User: The target is mRNA interferase.

Target sequence: MTRRIRRGDIFSVDFEPVRGSEQGKLRPALVIQNDIGNLHSPTIIVAPIISGDKAKFRVNVAIKFPEGGLTNNSIILLNQIRTVDHLRFGQYWGHIAPATMQKVDEAIKISLGLVSI

Starting minibinder: MSPEEEKNLFAAAYELEEVYNAGLLKVAAILMSKGLSQEKYRKEFQKARDEAYKSENELAKRLLTATPEEMKEIKKEFEKTVGEIQEFAEKV

Here is the predicted structure of the unmutated complex.
């Protein structure tokens, strides 16, 4: 990997293989790990991104294309946080805006029970 | 690598990311102005993103051994490449 991974980046990530003959699928994911960890750790904490126009829950954040290099309106899933090996990272898509990262930060706090609901 | 050299490398890499992200926002604006179908828009944007990614990735490898002067030249090369991607989008 020649590109430095930073908090707020969107990359294609190979999530763990499914059973059977399927290979793992590359899906967009948002990097939410702090940048000290991104530099030094073999693993990176990410939130998956799916297609969708509206977030239904406070632990989800809606993001509109073309932000972050996305090709369609999407939802960041802060209730499905994963830790993945940095070797599973593929193509860089882009970086999200600070305002969107602020919404992500709040969704993380809610998802992890760091604030009262 | 010295702490100062590492700082310069990270700053140069960050500048390439800024060019990449600002450039792709402009590509998106250009493509949106053309009245494309949603499918055609997505296809053309993805082409531009893939091209910008490939170029940035190659230039970032050169940063690892670049002098400060060469880092400036690498940024200018990438700005030119992103400009060409934008010009291509204008012809879609």
């Amino acid at each position: 990997m020649t590109r430095r991974i930073r908090r707020g980046d969107i990359f294609s990530v190979d999530f763990e293989p499914v059973r059977g003959s399927e290979q793992g699928k590359l899906r967009p994911a948002l990097v939410i790990q702090n940048d000290i960890g991104n530099l030094h750790s073999p693993t990176i904490i990410v939130a998956p991104i799916i297609s969708g126009d509206k977030a239904k829950f406070r632990v989800n954040v809606a993001i509109k294309f073309p932000e972050g290099g996305l090709t369609n309106n999407s939802i960041i899933l802060l209730n499905q946080i994963r830790t993945v090996d940095h070797l599973r990272f593929g193509q860089y898509w882009g970086h999200i805006a600070p305002a969107t990262m602020q919404k992500v930060d709040e969704a993380i706090k809610i998802s992890l029970g760091l604030v009262s609901i | 690598m010295s702490p100062e050299e590492e700082k310069n490398l990270f700053a140069a890499a960050y500048e390439l990311e800024e060019v990449y992200n600002a450039g792709l926002l402009k590509v998106a604006a250009i493509l949106m102005s053309k009245g494309l179908s949603q499918e055609k828009y997505r296809k053309e944007f993805q082409k531009a993103r893939d091209e910008a990614y490939k170029s940035e990735n190659e230039l970032a490898k050169r940063l690892l051994t670049a002098t400060p002067e060469e880092m400036k030249e690498i940024k200018k090369e990438f700005e030119k490449t992103v400009g060409e991607i934008q010009e291509f989008a204008e012809k879609v």

Advisor: All structures and outcomes here are computed, so each verdict rests on a model's score for the interface and not on an experiment.

User: The binder's R42, in helix 2, rests against the target's T71. What does R42->S do?

Advisor: Predicted affinity increases, and this variant becomes the working design. S42 forms a hydrogen bond to the backbone of target T71. A short hydroxyl side chain probably suits this close approach to the loop better than a long, flexible arginine.

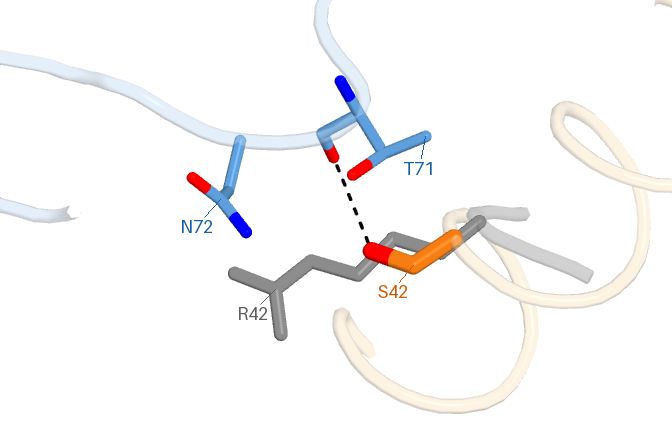
R42->S beside target T71 and N72, with the old side chain in gray, the new one in orange and target residues in blue. In every panel, a dashed line is a polar contact in that particular model; the text follows the consensus of the predictions, so the two can differ.

User: D50, on the same binder helix, hydrogen bonds to target Q91. How does D50->Y fare?

Advisor: It is predicted to be harmless but no improvement, so D50 stays. The tyrosine only grazes Q91. Elsewhere, binder Q46 and K61 gain contact with target T71 and T2, respectively, while binder S42 loses its hydrogen bond. These gains and losses may cancel.

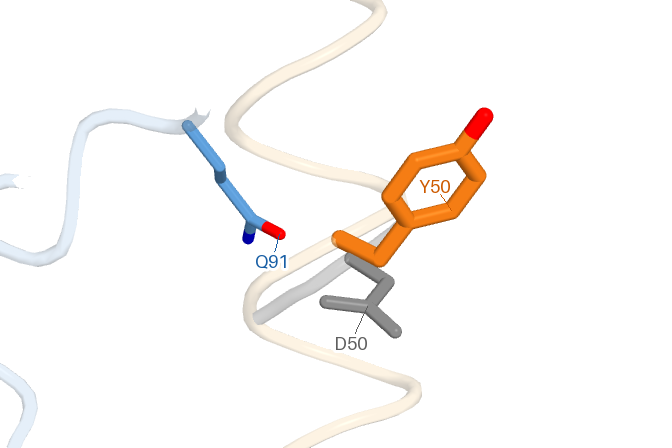
D50->Y shown with target Q91.

User: Binder R49, in helix 2, hydrogen bonds to the backbone of target G69 and lies against target W93. What about R49->V?

Advisor: Predicted affinity decreases sharply, and R49 is kept. The variant has no reliable placement on the target, so its contacts are unknown. Valine presumably lacks both the reach and the hydrogen bond donors that let arginine span G69 and W93.

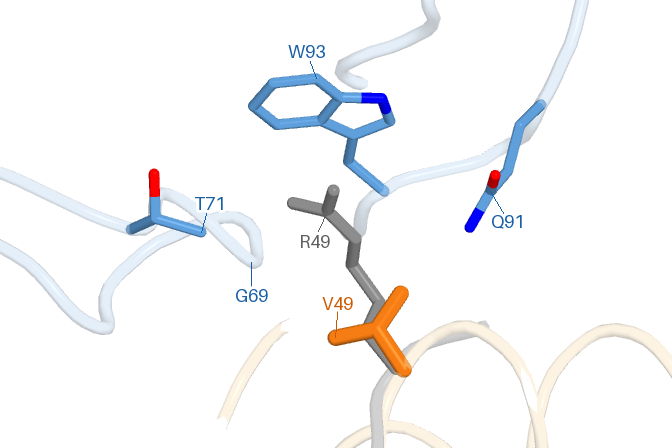
R49->V overlaid on the working design's pose, with target G69, T71, Q91 and W93.

User: Farther along helix 2, binder L64 touches target M1. What happens with L64->V?

Advisor: The score is essentially unchanged, and the working design keeps L64. Valine makes no consistent contact with the target, which suggests that touching the probably mobile start of the target chain contributes little.

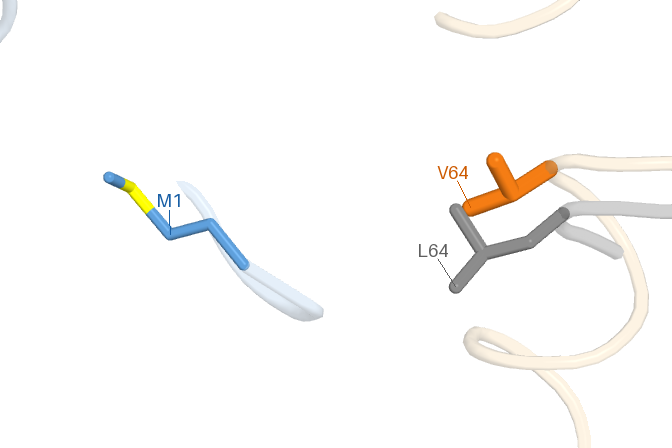
L64->V shown with target M1.

User: Binder Q46, also in helix 2, only brushes target T71. How does Q46->L compare?

Advisor: It is far inferior by the score and is set aside. Leucine brushes T71 just as lightly, so the contacts do not explain the loss.

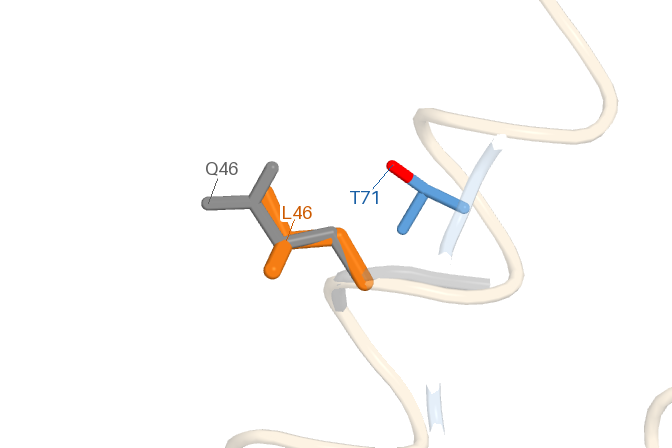
Q46->L next to target T71.

User: In helix 1, binder E17 forms salt bridges with target R3 and R6, close to the like charge of target D9. What does E17->S do?

Advisor: Predicted affinity decreases, so E17 remains. Serine hydrogen bonds to R3, but the salt bridges are gone. Pairing with the arginines seems to be worth more than relieving any repulsion from D9.

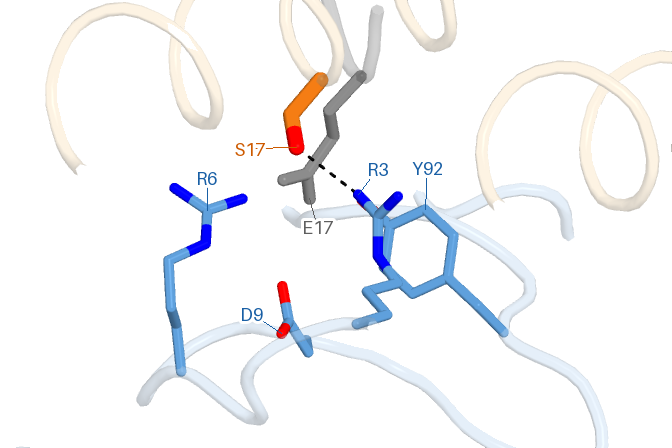
E17->S among target R3, R6, D9 and Y92.

User: A turn along, binder N21 hydrogen bonds to target Y92. What is the result of N21->I?

Advisor: The mutation is predicted to be very harmful and is not kept. No dependable bound arrangement emerges. Isoleucine's side chain cannot hydrogen bond, and its nonpolar bulk may fit poorly where a small amide meets polar target groups.

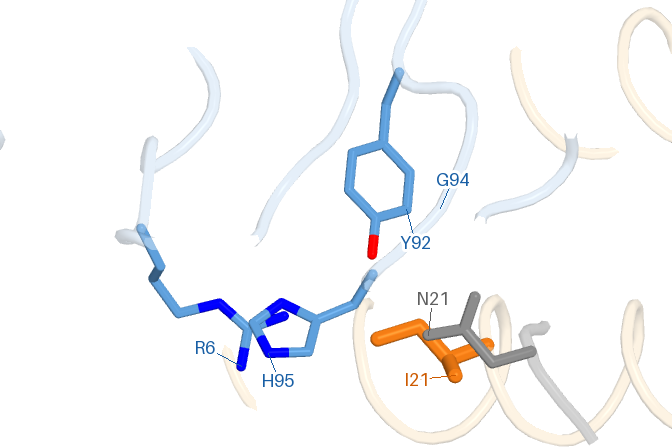
N21->I with target R6, Y92, G94 and H95.

User: Back in helix 2, binder S42 bonds to the backbone of target T71. What about S42->P?

Advisor: There is a large decrease in predicted affinity, and serine stays. The model cannot place this variant with confidence. Proline has no hydroxyl or backbone NH to donate a hydrogen bond, and it can distort a helix, so either effect could contribute.

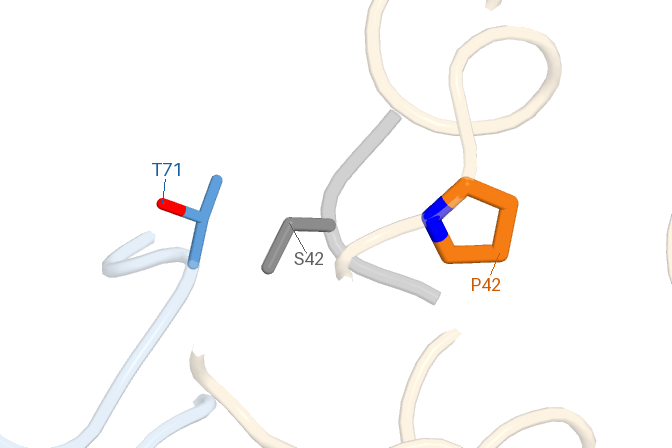
S42->P overlaid on the working design's pose, with target T71.

User: Binder Y20, in helix 1, lies against target Y92 and W93 and hydrogen bonds to their backbone. How does Y20->Q do?

Advisor: By the score it is far inferior, so Y20 is retained. How the variant would sit on the target is uncertain. Glutamine can hydrogen bond, but it probably cannot replace the ring's broad surface or reach the same backbone groups.

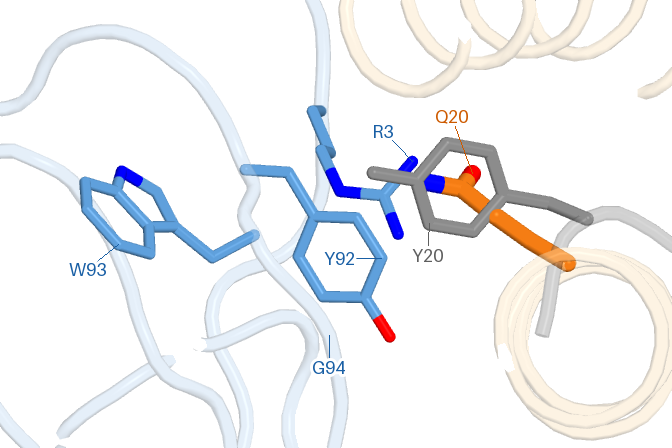
Y20->Q with target R3, Y92, W93 and G94.

User: Binder Y53, in helix 2, sits against target Q91 and Y92. What follows from Y53->W?

Advisor: Predicted affinity decreases greatly, and the working design keeps tyrosine. Tryptophan still touches Q91 and Y92, but binder F45 loses its contact with target P66. The larger ring may shift the helix enough to loosen packing farther along it.

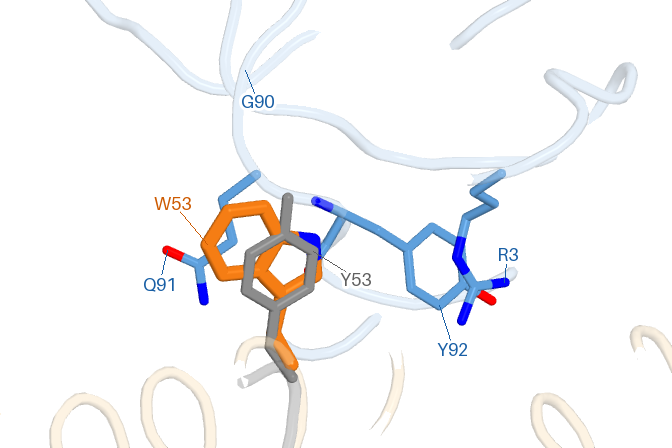
Y53->W near target R3, G90, Q91 and Y92.

User: Binder A13, in helix 1, has no consistent contact with the target. What does A13->Q do?

Advisor: It is predicted to be helpful, and Q13 joins S42 in the working design. The glutamine makes only glancing contact with target R4. A longer polar side chain may suit the target's polar N-terminal stretch, though so light a contact does not establish the reason.

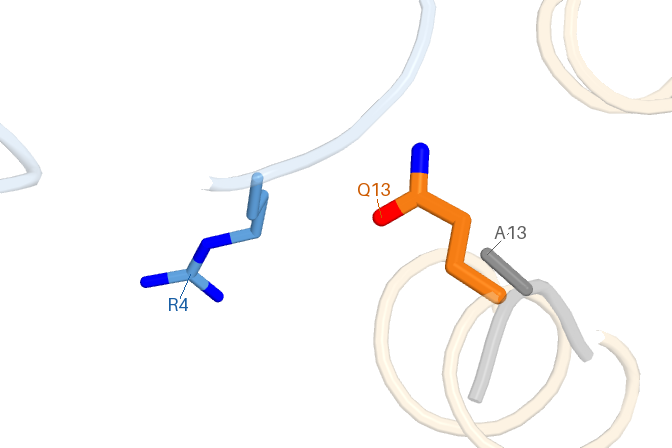
A13->Q beside target R4.

User: In helix 2, binder N57 hydrogen bonds to target T2. How does N57->V fare?

Advisor: This variant is inferior by the score, so N57 stays. Valine hardly reaches T2 and has no polar group on its side chain, which makes the missing hydrogen bond the likely cost.

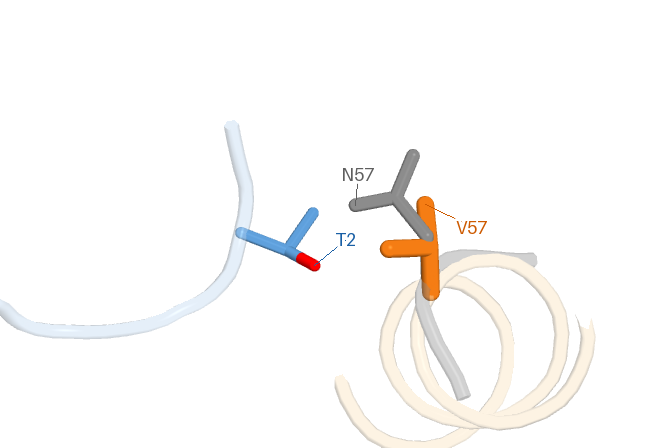
N57->V beside target T2.

User: Binder Y20 still has its packing and backbone hydrogen bonds with target Y92 and W93. What about Y20->F?

Advisor: Predicted affinity decreases, and the mutation is dropped. Phenylalanine preserves the packing but loses the hydrogen bonds, while binder F10 gains a contact with target L39. Taken with the larger loss for glutamine, this suggests that tyrosine's ring and hydroxyl both matter.

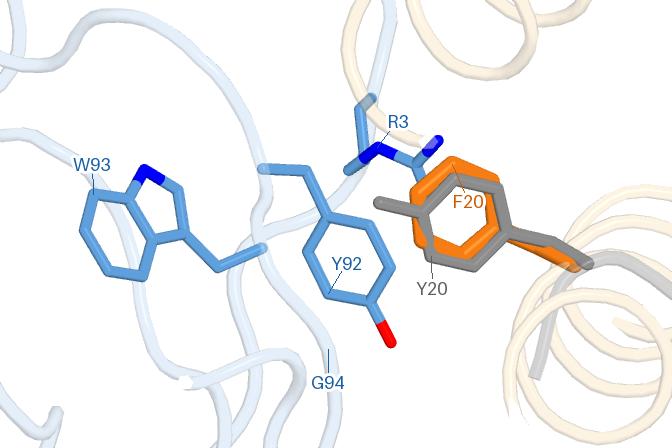
Y20->F with target R3, Y92, W93 and G94.

User: In the current working design, binder E17 forms a salt bridge with target R6 and remains near target D9. What does E17->Q do?

Advisor: It is predicted to be strongly harmful, and E17 is kept. Glutamine leans on target R3 and hydrogen bonds to R6, but cannot form a salt bridge. Since it has nearly the shape of glutamate, the result points to the negative charge, as serine's does. The contacts leave unclear why this loss is the larger.

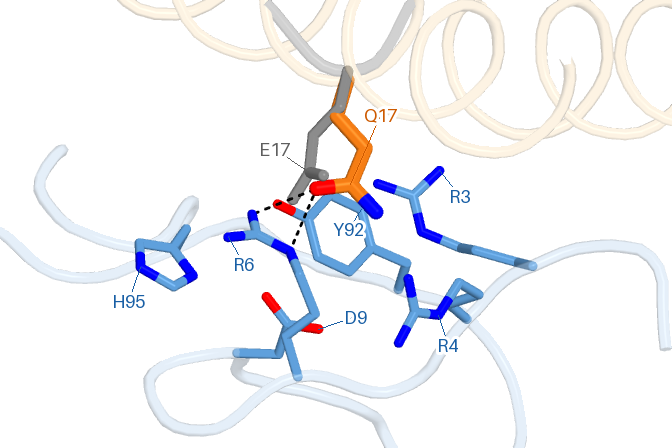
E17->Q among target R3, R4, R6, D9, Y92 and H95.

User: Binder N21 has its hydrogen bond to target Y92. How does N21->L compare?

Advisor: Predicted affinity decreases steeply, so asparagine remains. Leucine rests against target Y92 and G94 without the hydrogen bond. As with isoleucine, nonpolar bulk appears to be a poor substitute for the amide.

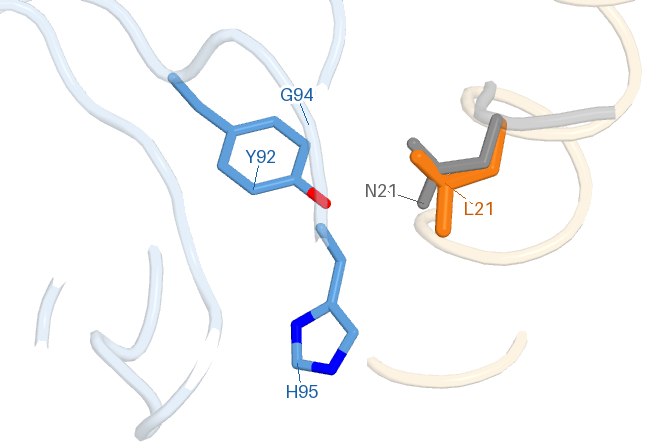
N21->L with target Y92, G94 and H95.

User: Binder R49 links the backbone of target G69 with target W93. What happens with R49->I?

Advisor: The variant is far inferior by the score and is not carried forward. It yields no trustworthy bound structure. Isoleucine is a little larger than valine, but it is also branched and nonpolar, and probably leaves G69 without its hydrogen bond partner.

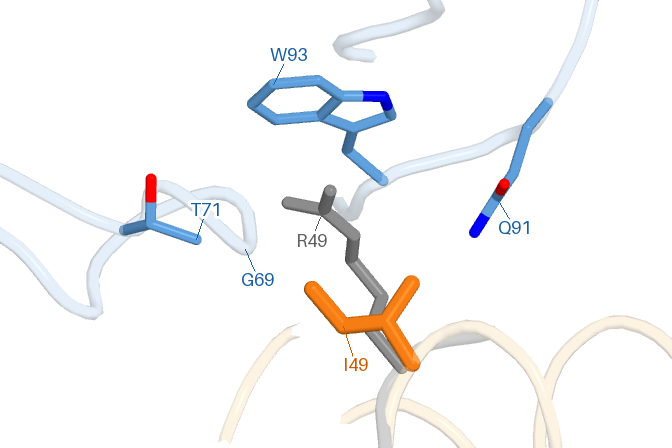
R49->I overlaid on the working design's pose, with target G69, T71, Q91 and W93.

User: Binder Y41, in helix 2, contacts target F65. What does Y41->V do?

Advisor: Predicted affinity increases greatly, and the working design now carries R42->S + A13->Q + Y41->V. Valine contacts F65 too, so the gain is not explained by a new partner. One possibility is that a compact hydrophobic side chain lets the helix settle more comfortably against this loop.

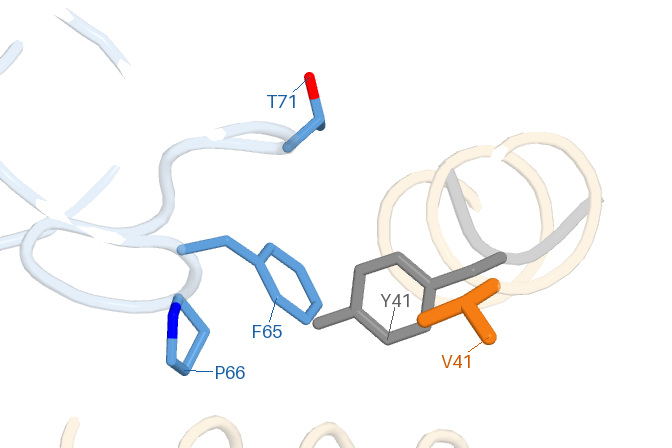
Y41->V near target F65, P66 and T71.

User: Binder R49 now lies against target G69 and W93, still bonded to the G69 backbone. How does R49->Q fare?

Advisor: It is predicted to be harmful, so arginine stays. Glutamine hydrogen bonds to the backbone of G69 and W93 and keeps the W93 packing, but binder N21 loses a hydrogen bond to the backbone of target H95. Keeping the G69 bond may explain why the loss is milder than with valine or isoleucine, while the shorter reach may pull the binder out of position.

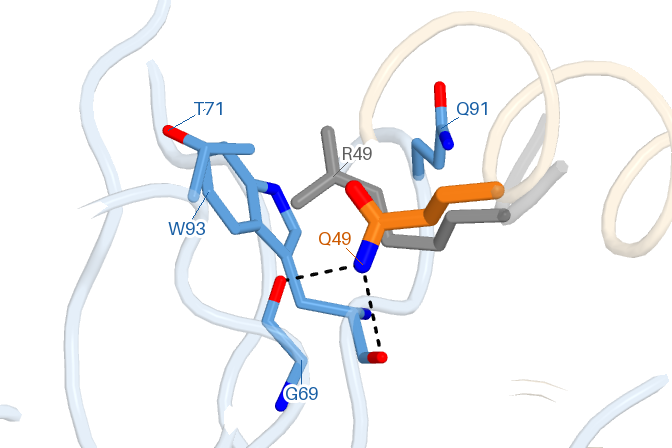
R49->Q with target G69, T71, Q91 and W93.

User: Starting from the same contacts with target G69 and W93, what does the binder mutation R49->H do?

Advisor: Predicted affinity decreases by a wide margin, and R49 is retained. Histidine hydrogen bonds to target Q91 and the backbone of target Y92 and W93, and rests against Q91 and W93, but no longer engages G69. Binder L25 gains contact with target P66, while binder Q13 and N21 lose their bonds to the backbone of target T2 and H95, respectively. The new contacts apparently cannot make up for those lost.

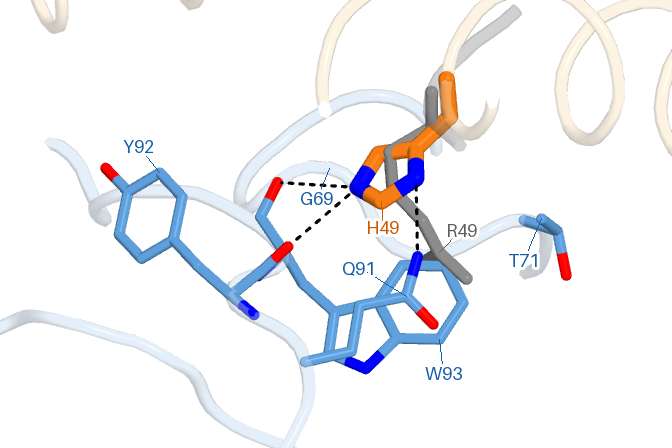
R49->H with target G69, T71, Q91, Y92 and W93.

User: Which design ranks highest overall?

Advisor: The working design with A13->Q + Y41->V + R42->S. It is far superior to the start by the score, and its interface is predicted with confidence.

Final sequence: MSPEEEKNLFAAQYELEEVYNAGLLKVAAILMSKGLSQEKVSKEFQKARDEAYKSENELAKRLLTATPEEMKEIKKEFEKTVGEIQEFAEKV

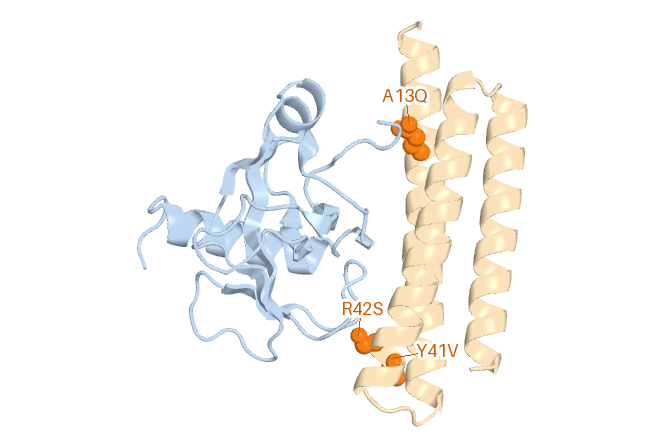
The whole final complex, with the target in pale blue, the binder in pale orange and the side chains that differ from the start as orange spheres.

User: What does this target want from a binder?

Advisor: The predictions favor side chains that hydrogen bond to the target's exposed backbone. On binder helix 1, that means tyrosine at 20 for target Y92 and W93, and asparagine at 21, which bonds to the target's H95 backbone and to Y92. On helix 2, it means serine at 42 for target T71, and arginine at 49, long enough to bond to target G69 while lying against W93.

Toward the target's N-terminal stretch, they favor charged and polar partners: glutamate at binder position 17 for target R3 and R6, and amides at 13 and 57 for target T2. For packing, they prefer a compact valine at binder position 41 against target F65, and tyrosine at 53 against target Q91 and Y92. Binder F45 also covers the target loop from F65 to T71, and binder E56 pairs with target R3, though no variant tests either.

The predictions argue against neutralizing binder E17, removing the ring or hydroxyl of Y20, putting aliphatic side chains at 21, 46, 49 or 57, or shortening R49 even to a polar residue. They also disfavor proline at 42 and tryptophan at 53. Binder positions 50 and 64 tolerate the mutations tried, with no predicted gain.